# Nanobody mutations against an Ancylostoma Rab-GAP TBC domain-containing protein

Target sequence: MCRFTEIFPDCRKLAKLLDNKKSVPELESFMTLYCKKRNVDYKKDSGWIVVLEKILKFDLPPEHLFNVFFAFTTKYIPKETKENAQIYDLFRLLLQYHDPQISSHLDSLKYSPYCYASLWFSTILAGSVDDAVCKALWELYIEKGDPFLIFYMALVLVINARDQLLQVGLEHRESLGPRN

Starting nanobody, numbered sequentially: DVQLVESGGGLVQPGGSLRLSCAASGRTISDYAMGWFRQAPGKAREFVVAIGWDGRTLDAVSLEGRFTISRDNAKNTVYLQINSLRPEDTAVYYCASIRYPSDPLAIILSNLDYWGQGTLVTVSS

Backbone model:
Amino acid sequence: MCRFTEIFPDCRKLAKLLDNKKSVPELESFMTLYCKKRNVDYKKDSGWIVVLEKILKFDLPPEHLFNVFFAFTTKYIPKETKENAQIYDLFRLLLQYHDPQISSHLDSLKYSPYCYASLWFSTILAGSVDDAVCKALWELYIEKGDPFLIFYMALVLVINARDQLLQVGLEHRESLGPRN
Amino acid sequence: DVQLVESGGGLVQPGGSLRLSCAASGRTISDYAMGWFRQAPGKAREFVVAIGWDGRTLDAVSLEGRFTISRDNAKNTVYLQINSLRPEDTAVYYCASIRYPSDPLAIILSNLDYWGQGTLVTVSS
């Protein structure tokens, strides 16, 4: 079981992370406008504040900030990121096709893609990879406009870690089993 | 803001045991994955063990179960118990964590936002 929801930063935390270069009322007004334009309620368990933090660090002209944020969150974050979302079944199938050994290993650890990739999809890798990789990915999104780029990046993240992943995860079952 | 401080390193004999501590400040650790890494002289840093928000753990298989992570939420502290110490366990041991709530697998798959300064463990006869 995986847990994400109550810990995402809010606008007060974001203002502190930005050394108060944006005030809390300023950030709250931004998010209110965003929610109004999307006709949605604000979601505290979304990755929106994390995405906004990274966009603000890119130091874009103010007239582009809202449009970039709106585009990133509506085009590149999947509509469904909850545990039962089809994106996780798709990702598992893609992983199984490209690296069946690591896919089987992660299954043996009882980690579904939701457990490790939901944050990646809901924040477009913001905060999950170093800032240089995140910026490069987002520049590719701006250039290519391919909403599936996050799937390829997630595959690369898992496959690049395969040697480490294959070396973990057996302690729970084997060290305790013979005592029966 | 968030700080991780390791302690408990020192000189031990082969076959001995040692417990390392990682005291966290600036955040309550109960919802976050925490991990231990080590770096021997002239070698790359390597994963040792991790614990997630729900207490699930992962460890490096090559360490043969000799390394156990635990957490005391009341003290905001994570521990590494090292048993049956060997000379190849000589390394600087680092505590690390990520900014967001997570399972222990995130320690392997994600950029880690917070690192301690490290504590040296030396195993010699």

All structures and binding changes here are computed predictions, not measurements.

## Variant 1

Binder Arg27, in CDR1, has no lasting contact with the target. Is arginine 27 to leucine predicted to be a gain-of-affinity mutation?

Result: No, predicted affinity is essentially unchanged, and the starting design remains the incumbent. Leucine also fails to engage the target.

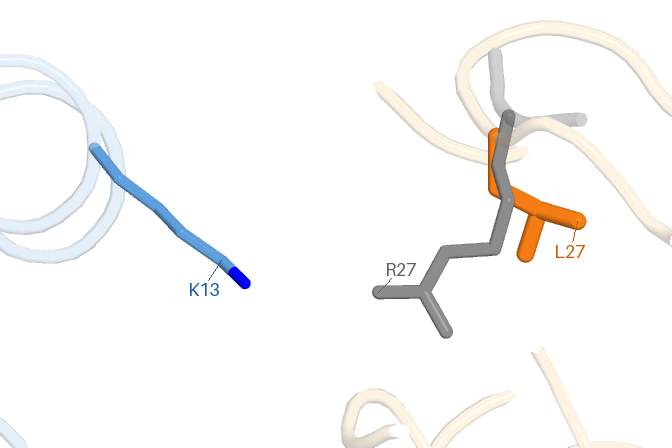
Arginine 27 (gray) to leucine (orange), with target Lys13 (blue). Each close-up shows one of several predicted models, with close polar atoms joined by dashes; a bond that most other predictions lack is treated as absent in the text.

## Variant 2

Binder Ser110, in CDR3, rests against target Ser128. What does serine 110 to tyrosine do to the modelled strength of the complex?

Result: It strengthens the modelled complex and is carried forward. Tyrosine keeps the Ser128 contact, adds target Tyr116, Leu119 and Trp120, and hydrogen-bonds to the Tyr116 backbone. Its ring probably covers hydrophobic surface that serine cannot reach.

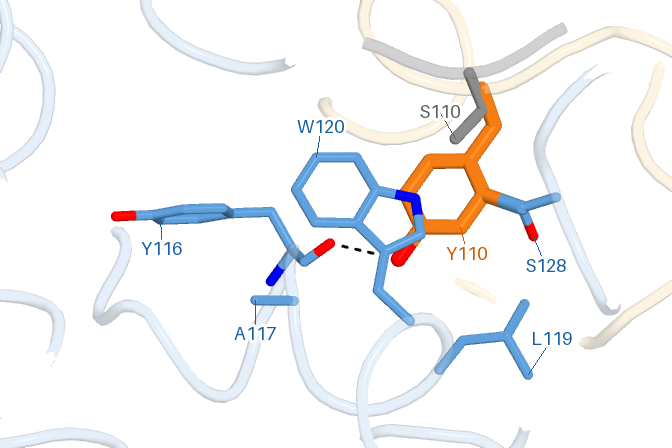
Serine 110 to tyrosine, with target Tyr116, Leu119, Trp120 and Ser128.

## Variant 3

In CDR3, Pro104 touches target Tyr111, while Leu109 nestles against target Tyr116, Trp120 and Leu165. Is the interaction expected to be reinforced by proline 104 to isoleucine with leucine 109 to glycine?

Result: No, it is expected to be severely undermined, and the incumbent stays. No reliable binding arrangement emerges. Losing leucine's hydrophobic bulk or proline's rigidity could be responsible.

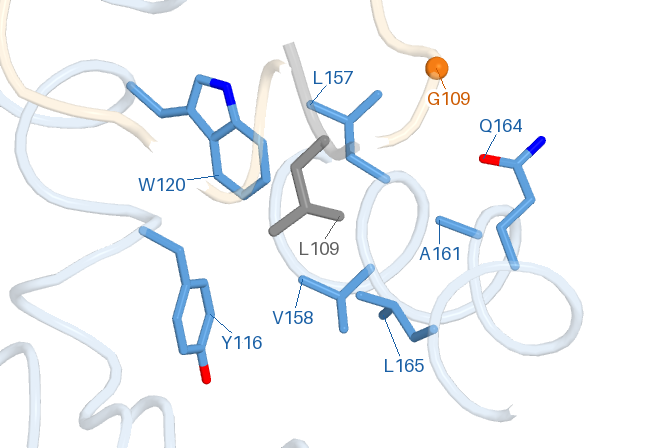
Leucine 109 to glycine, overlaid on the incumbent's pose, with target Tyr116, Trp120 and Leu165.

## Variant 4

The backbone of CDR2's Gly55 hydrogen-bonds to target Arg173, and binder Leu109 meets target Tyr116, Trp120 and Leu165. Does glycine 55 to arginine with leucine 109 to aspartate improve predicted binding?

Result: No, a large regression is predicted, so neither is kept. The nanobody cannot be placed with confidence. Burying aspartate's charge in a hydrophobic patch is plausibly costly, though the arginine may contribute.

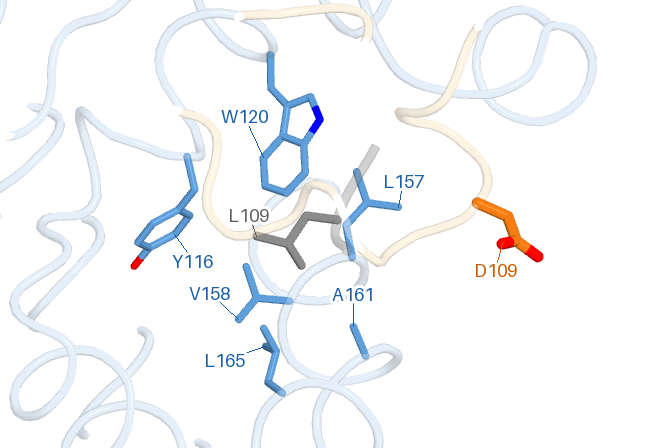
Leucine 109 to aspartate, overlaid on the incumbent's pose, with target Tyr116, Trp120 and Leu165.

## Variant 5

CDR2's Asp59 forms a backbone hydrogen bond with Gly169 in a target strand, and CDR3's Pro101 touches target Thr5. Do aspartate 59 to tyrosine and proline 101 to glycine bring a computed gain in affinity?

Result: Yes, computed affinity improves, making this the incumbent. Tyr59 keeps the backbone bond and lies along target Gly169, Leu170 and Glu171, while Gly101 only grazes the target. The nanobody shifts, shedding some contacts, but its Tyr100 and Asp103 gain hydrogen bonds to target Glu53 and Tyr111, respectively. Aromatic packing, a freer loop or both may explain the gain.

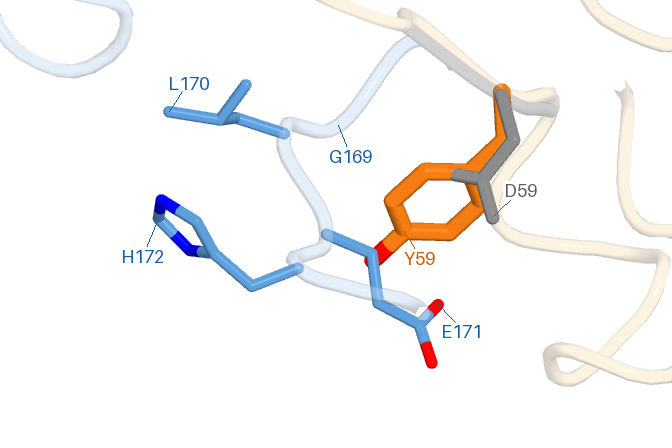
Aspartate 59 to tyrosine, with target Gly169, Leu170 and Glu171.

## Variant 6

Binder Leu109 occupies its hydrophobic patch, while CDR3's Asn111 pairs backbones with target Ser128 and touches Val129 and Asp130. What do leucine 109 to glycine and asparagine 111 to lysine do to the complex's predicted strength?

Result: Predicted strength falls sharply, and the incumbent stands. In a shifted pose, Gly109 merely brushes target Ala161 and Gln164, and Lys111 holds no stable contact. Lost leucine packing is a likely cause, but the mutations are not separated.

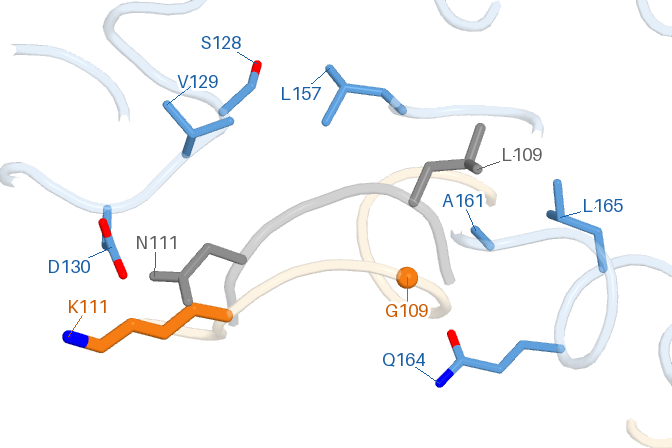
Leucine 109 to glycine and asparagine 111 to lysine, with target Ser128, Asp130, Ala161 and Leu165.

## Variant 7

Binder Gly55 now lacks any persistent target contact. Is glycine 55 to serine expected to reinforce the interaction?

Result: No, the modelled interaction is about as strong as before, and the incumbent remains. Serine finds no steady partner either, and binder Tyr59 loses some packing without evident cost.

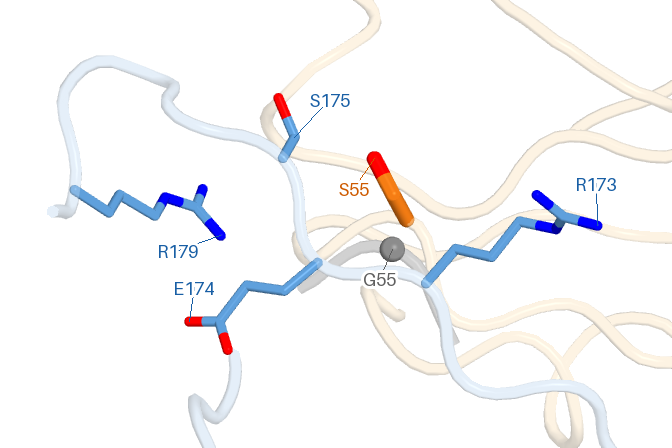
Glycine 55 to serine, with target Arg173, Glu174 and Ser175.

## Variant 8

Binder Asn111 lies along the target loop from Ser128 to Asp130. Does asparagine 111 to tyrosine represent an improvement in predicted binding?

Result: No, predicted binding is neither better nor worse, so the incumbent stays. Tyrosine makes the same contacts, probably because the hydrogen bond to Ser128 uses only backbone atoms.

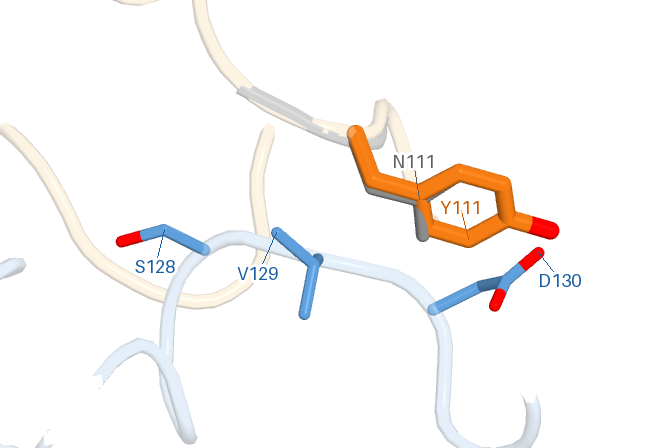
Asparagine 111 to tyrosine, with target Ser128, Val129 and Asp130.

## Variant 9

CDR1's Asp31 touches target Ile7, CDR2's Trp53 touches target Arg3, and CDR3's Leu105 meets target Tyr111, Tyr116 and Leu165. Do aspartate 31 to tyrosine, tryptophan 53 to glutamine and leucine 105 to tryptophan raise predicted affinity?

Result: No, they reduce predicted affinity and are dropped. Trp105 additionally reaches target Leu106, Leu109 and Val168, but Tyr31 and Gln53 disengage, the pose moves, and binder Tyr100 loses packing. These losses seem to outweigh the added contacts.

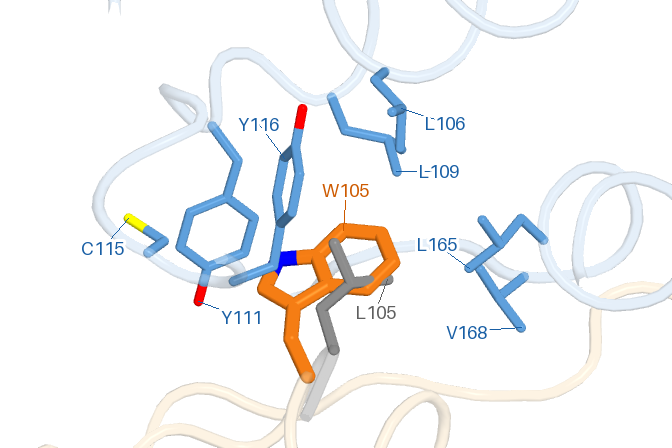
Leucine 105 to tryptophan, with target Leu106, Tyr111, Tyr116 and Leu165.

## Variant 10

CDR2's Arg56 leans on target Tyr111, and binder Gly101 skims target Glu6 and Leu119. Are arginine 56 to lysine and glycine 101 to glutamate expected to reinforce the interaction?

Result: No, they are expected to undermine it, and the incumbent holds. Lys56 bonds to target Met1's backbone and touches Leu170. Glu101 contacts target Leu119 but sits near Glu6, so charge repulsion may contribute.

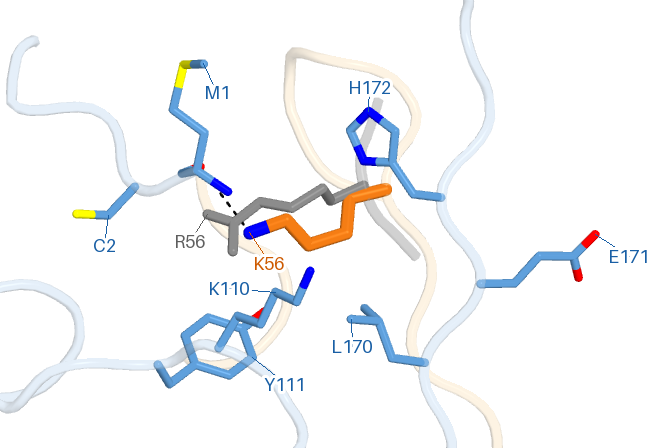
Arginine 56 to lysine, with target Met1, Tyr111 and Leu170.

## Variant 11

Binder Gly55 has no steady partner, Arg56 touches target Tyr111, and Asn111 pairs with target Ser128. Do glycine 55 to serine, arginine 56 to proline and asparagine 111 to tyrosine improve modelled binding?

Result: Yes, modelled binding improves, and all three enter the incumbent. Ser55 and Pro56 lightly brush the target around Glu171 and His172, while binder Tyr111 preserves asparagine's contacts. The serine and tyrosine are each neutral alone, which points to proline, perhaps stiffening CDR2, or to the combination. The contacts offer no clear explanation.

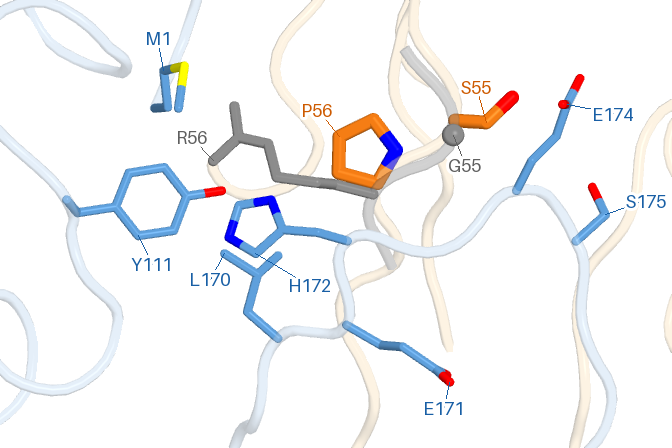
Arginine 56 to proline and glycine 55 to serine, with target Leu170, Glu171 and His172.

## Variant 12

Binder Tyr100 contacts target Phe8, Pro9, Val50 and Gly127 and hydrogen-bonds to Glu53; binder Tyr111 pairs with target Ser128. Do tyrosine 100 to serine and tyrosine 111 to proline give a predicted affinity gain?

Result: No, predicted affinity drops steeply, and both tyrosines stay. The pose shifts, with Ser100 only grazing target Leu119. Pro111 still touches Ser128 but loses the backbone bond, plausibly because proline lacks an amide hydrogen. Either loss could matter.

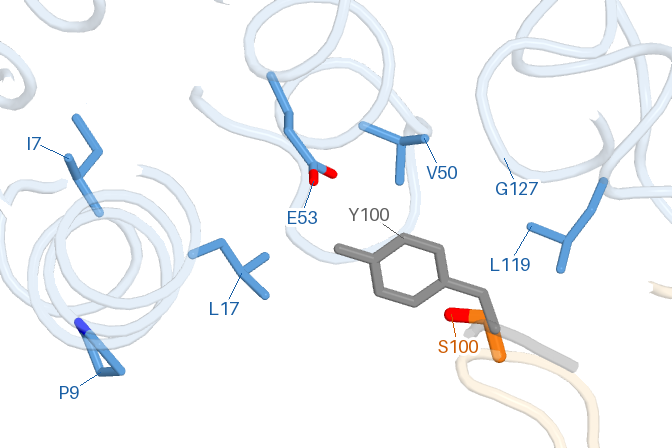
Tyrosine 100 to serine, with target Pro9, Val50, Glu53 and Leu119.

## Variant 13

Binder Tyr100 occupies its site by target Val50 and Glu53, and binder Leu109 its patch by Trp120. What do tyrosine 100 to asparagine and leucine 109 to methionine do to the complex's computed strength?

Result: They greatly weaken the computed complex and are discarded. Methionine retains leucine's contacts and adds target Val158, whereas Asn100 scarcely reaches Leu119 as the pose shifts. The missing aromatic ring is the likelier cause, although it is not tested alone.

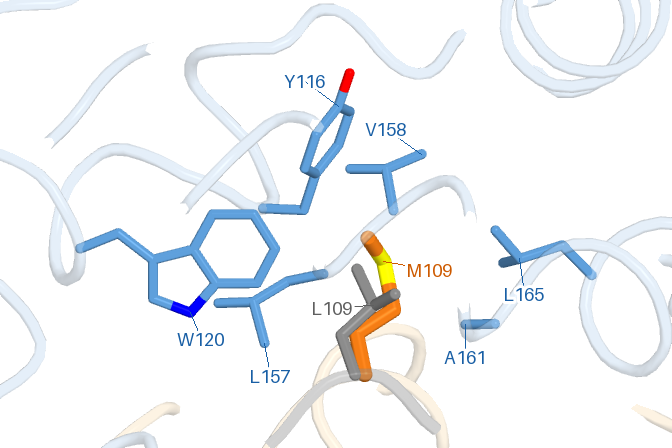
Leucine 109 to methionine, with target Tyr116, Trp120, Val158 and Leu165.

## Variant 14

Binder Tyr59 lines the target strand from Gly169 to Glu171, and Pro104 lightly touches target Tyr111 and Leu170. Are tyrosine 59 to histidine and proline 104 to aspartate expected to reinforce the interaction?

Result: No, they are predicted to undermine it badly, leaving the incumbent in place. The pose is too uncertain to interpret. Reduced strand packing, a loosened CDR3 or the added charge might be responsible.

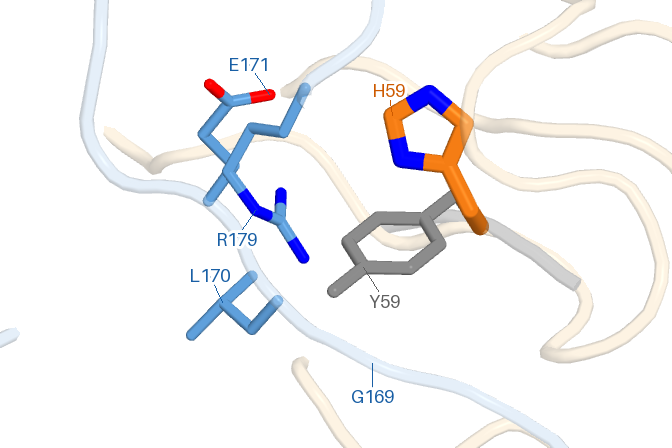
Tyrosine 59 to histidine, overlaid on the incumbent's pose, with target Gly169, Leu170 and Glu171.

## Variant 15

Binder Tyr111 bonds to target Ser128's backbone and touches Val129 and Asp130. Does tyrosine 111 to glutamate improve predicted binding?

Result: No, predicted binding is about the same, and tyrosine stays. Glutamate keeps these contacts despite the like charge of Asp130, again suggesting that the backbone matters most here.

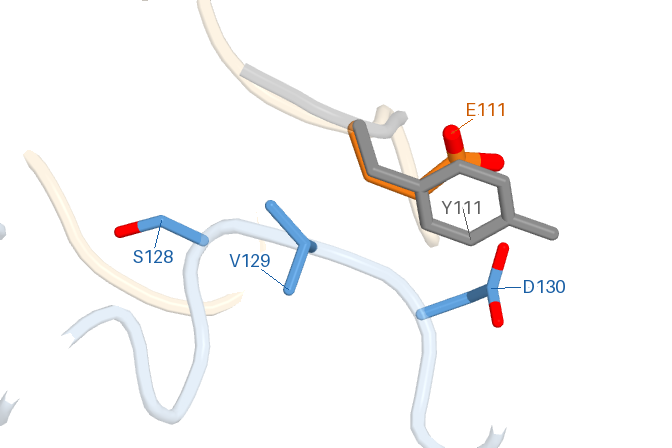
Tyrosine 111 to glutamate, with target Ser128, Val129 and Asp130.

## What the predictions favor

The best design is variant 11, with a confidently modelled interface and far better predicted binding than the start. Its new residues are Ser55, Pro56, Tyr59, Gly101, Tyr110 and Tyr111.

Final sequence: DVQLVESGGGLVQPGGSLRLSCAASGRTISDYAMGWFRQAPGKAREFVVAIGWDSPTLYAVSLEGRFTISRDNAKNTVYLQINSLRPEDTAVYYCASIRYGSDPLAIILYYLDYWGQGTLVTVSS

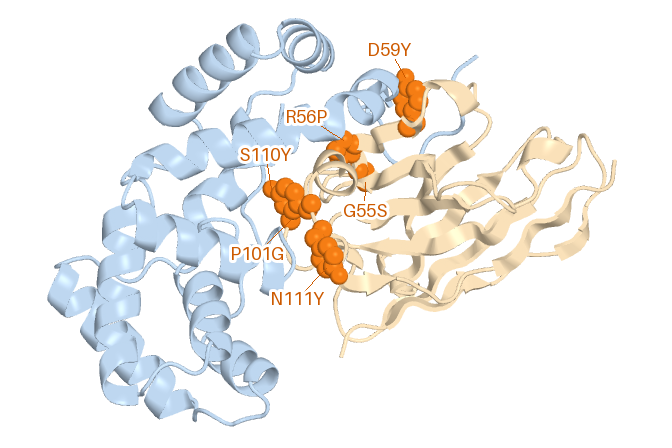
The final complex, with the target pale blue, the binder pale orange and mutated side chains as orange spheres.

The predictions favor a CDR3 with hydrophobic side chains at 105 and 109, here leucines, against the target surface around Tyr116 and Leu165. They also favor tyrosines that combine packing with hydrogen bonding at 100 and 110, the latter being the only gain isolated to one mutation. Binder position 111 accepts asparagine, tyrosine or glutamate, all preserving the backbone bond to target Ser128.

Binder Thr57, Tyr59 and Val61 pair backbones with the target stretch from Gln167 to Glu171. Tyr59, Gly101 and Pro56 are favored within their tested combinations.

The changes to avoid, all inferred from combined mutations, are glycine or aspartate at binder position 109, small polar residues at 100, replacement of Pro104, proline at 111, and a negative charge at 101 beside target Glu6.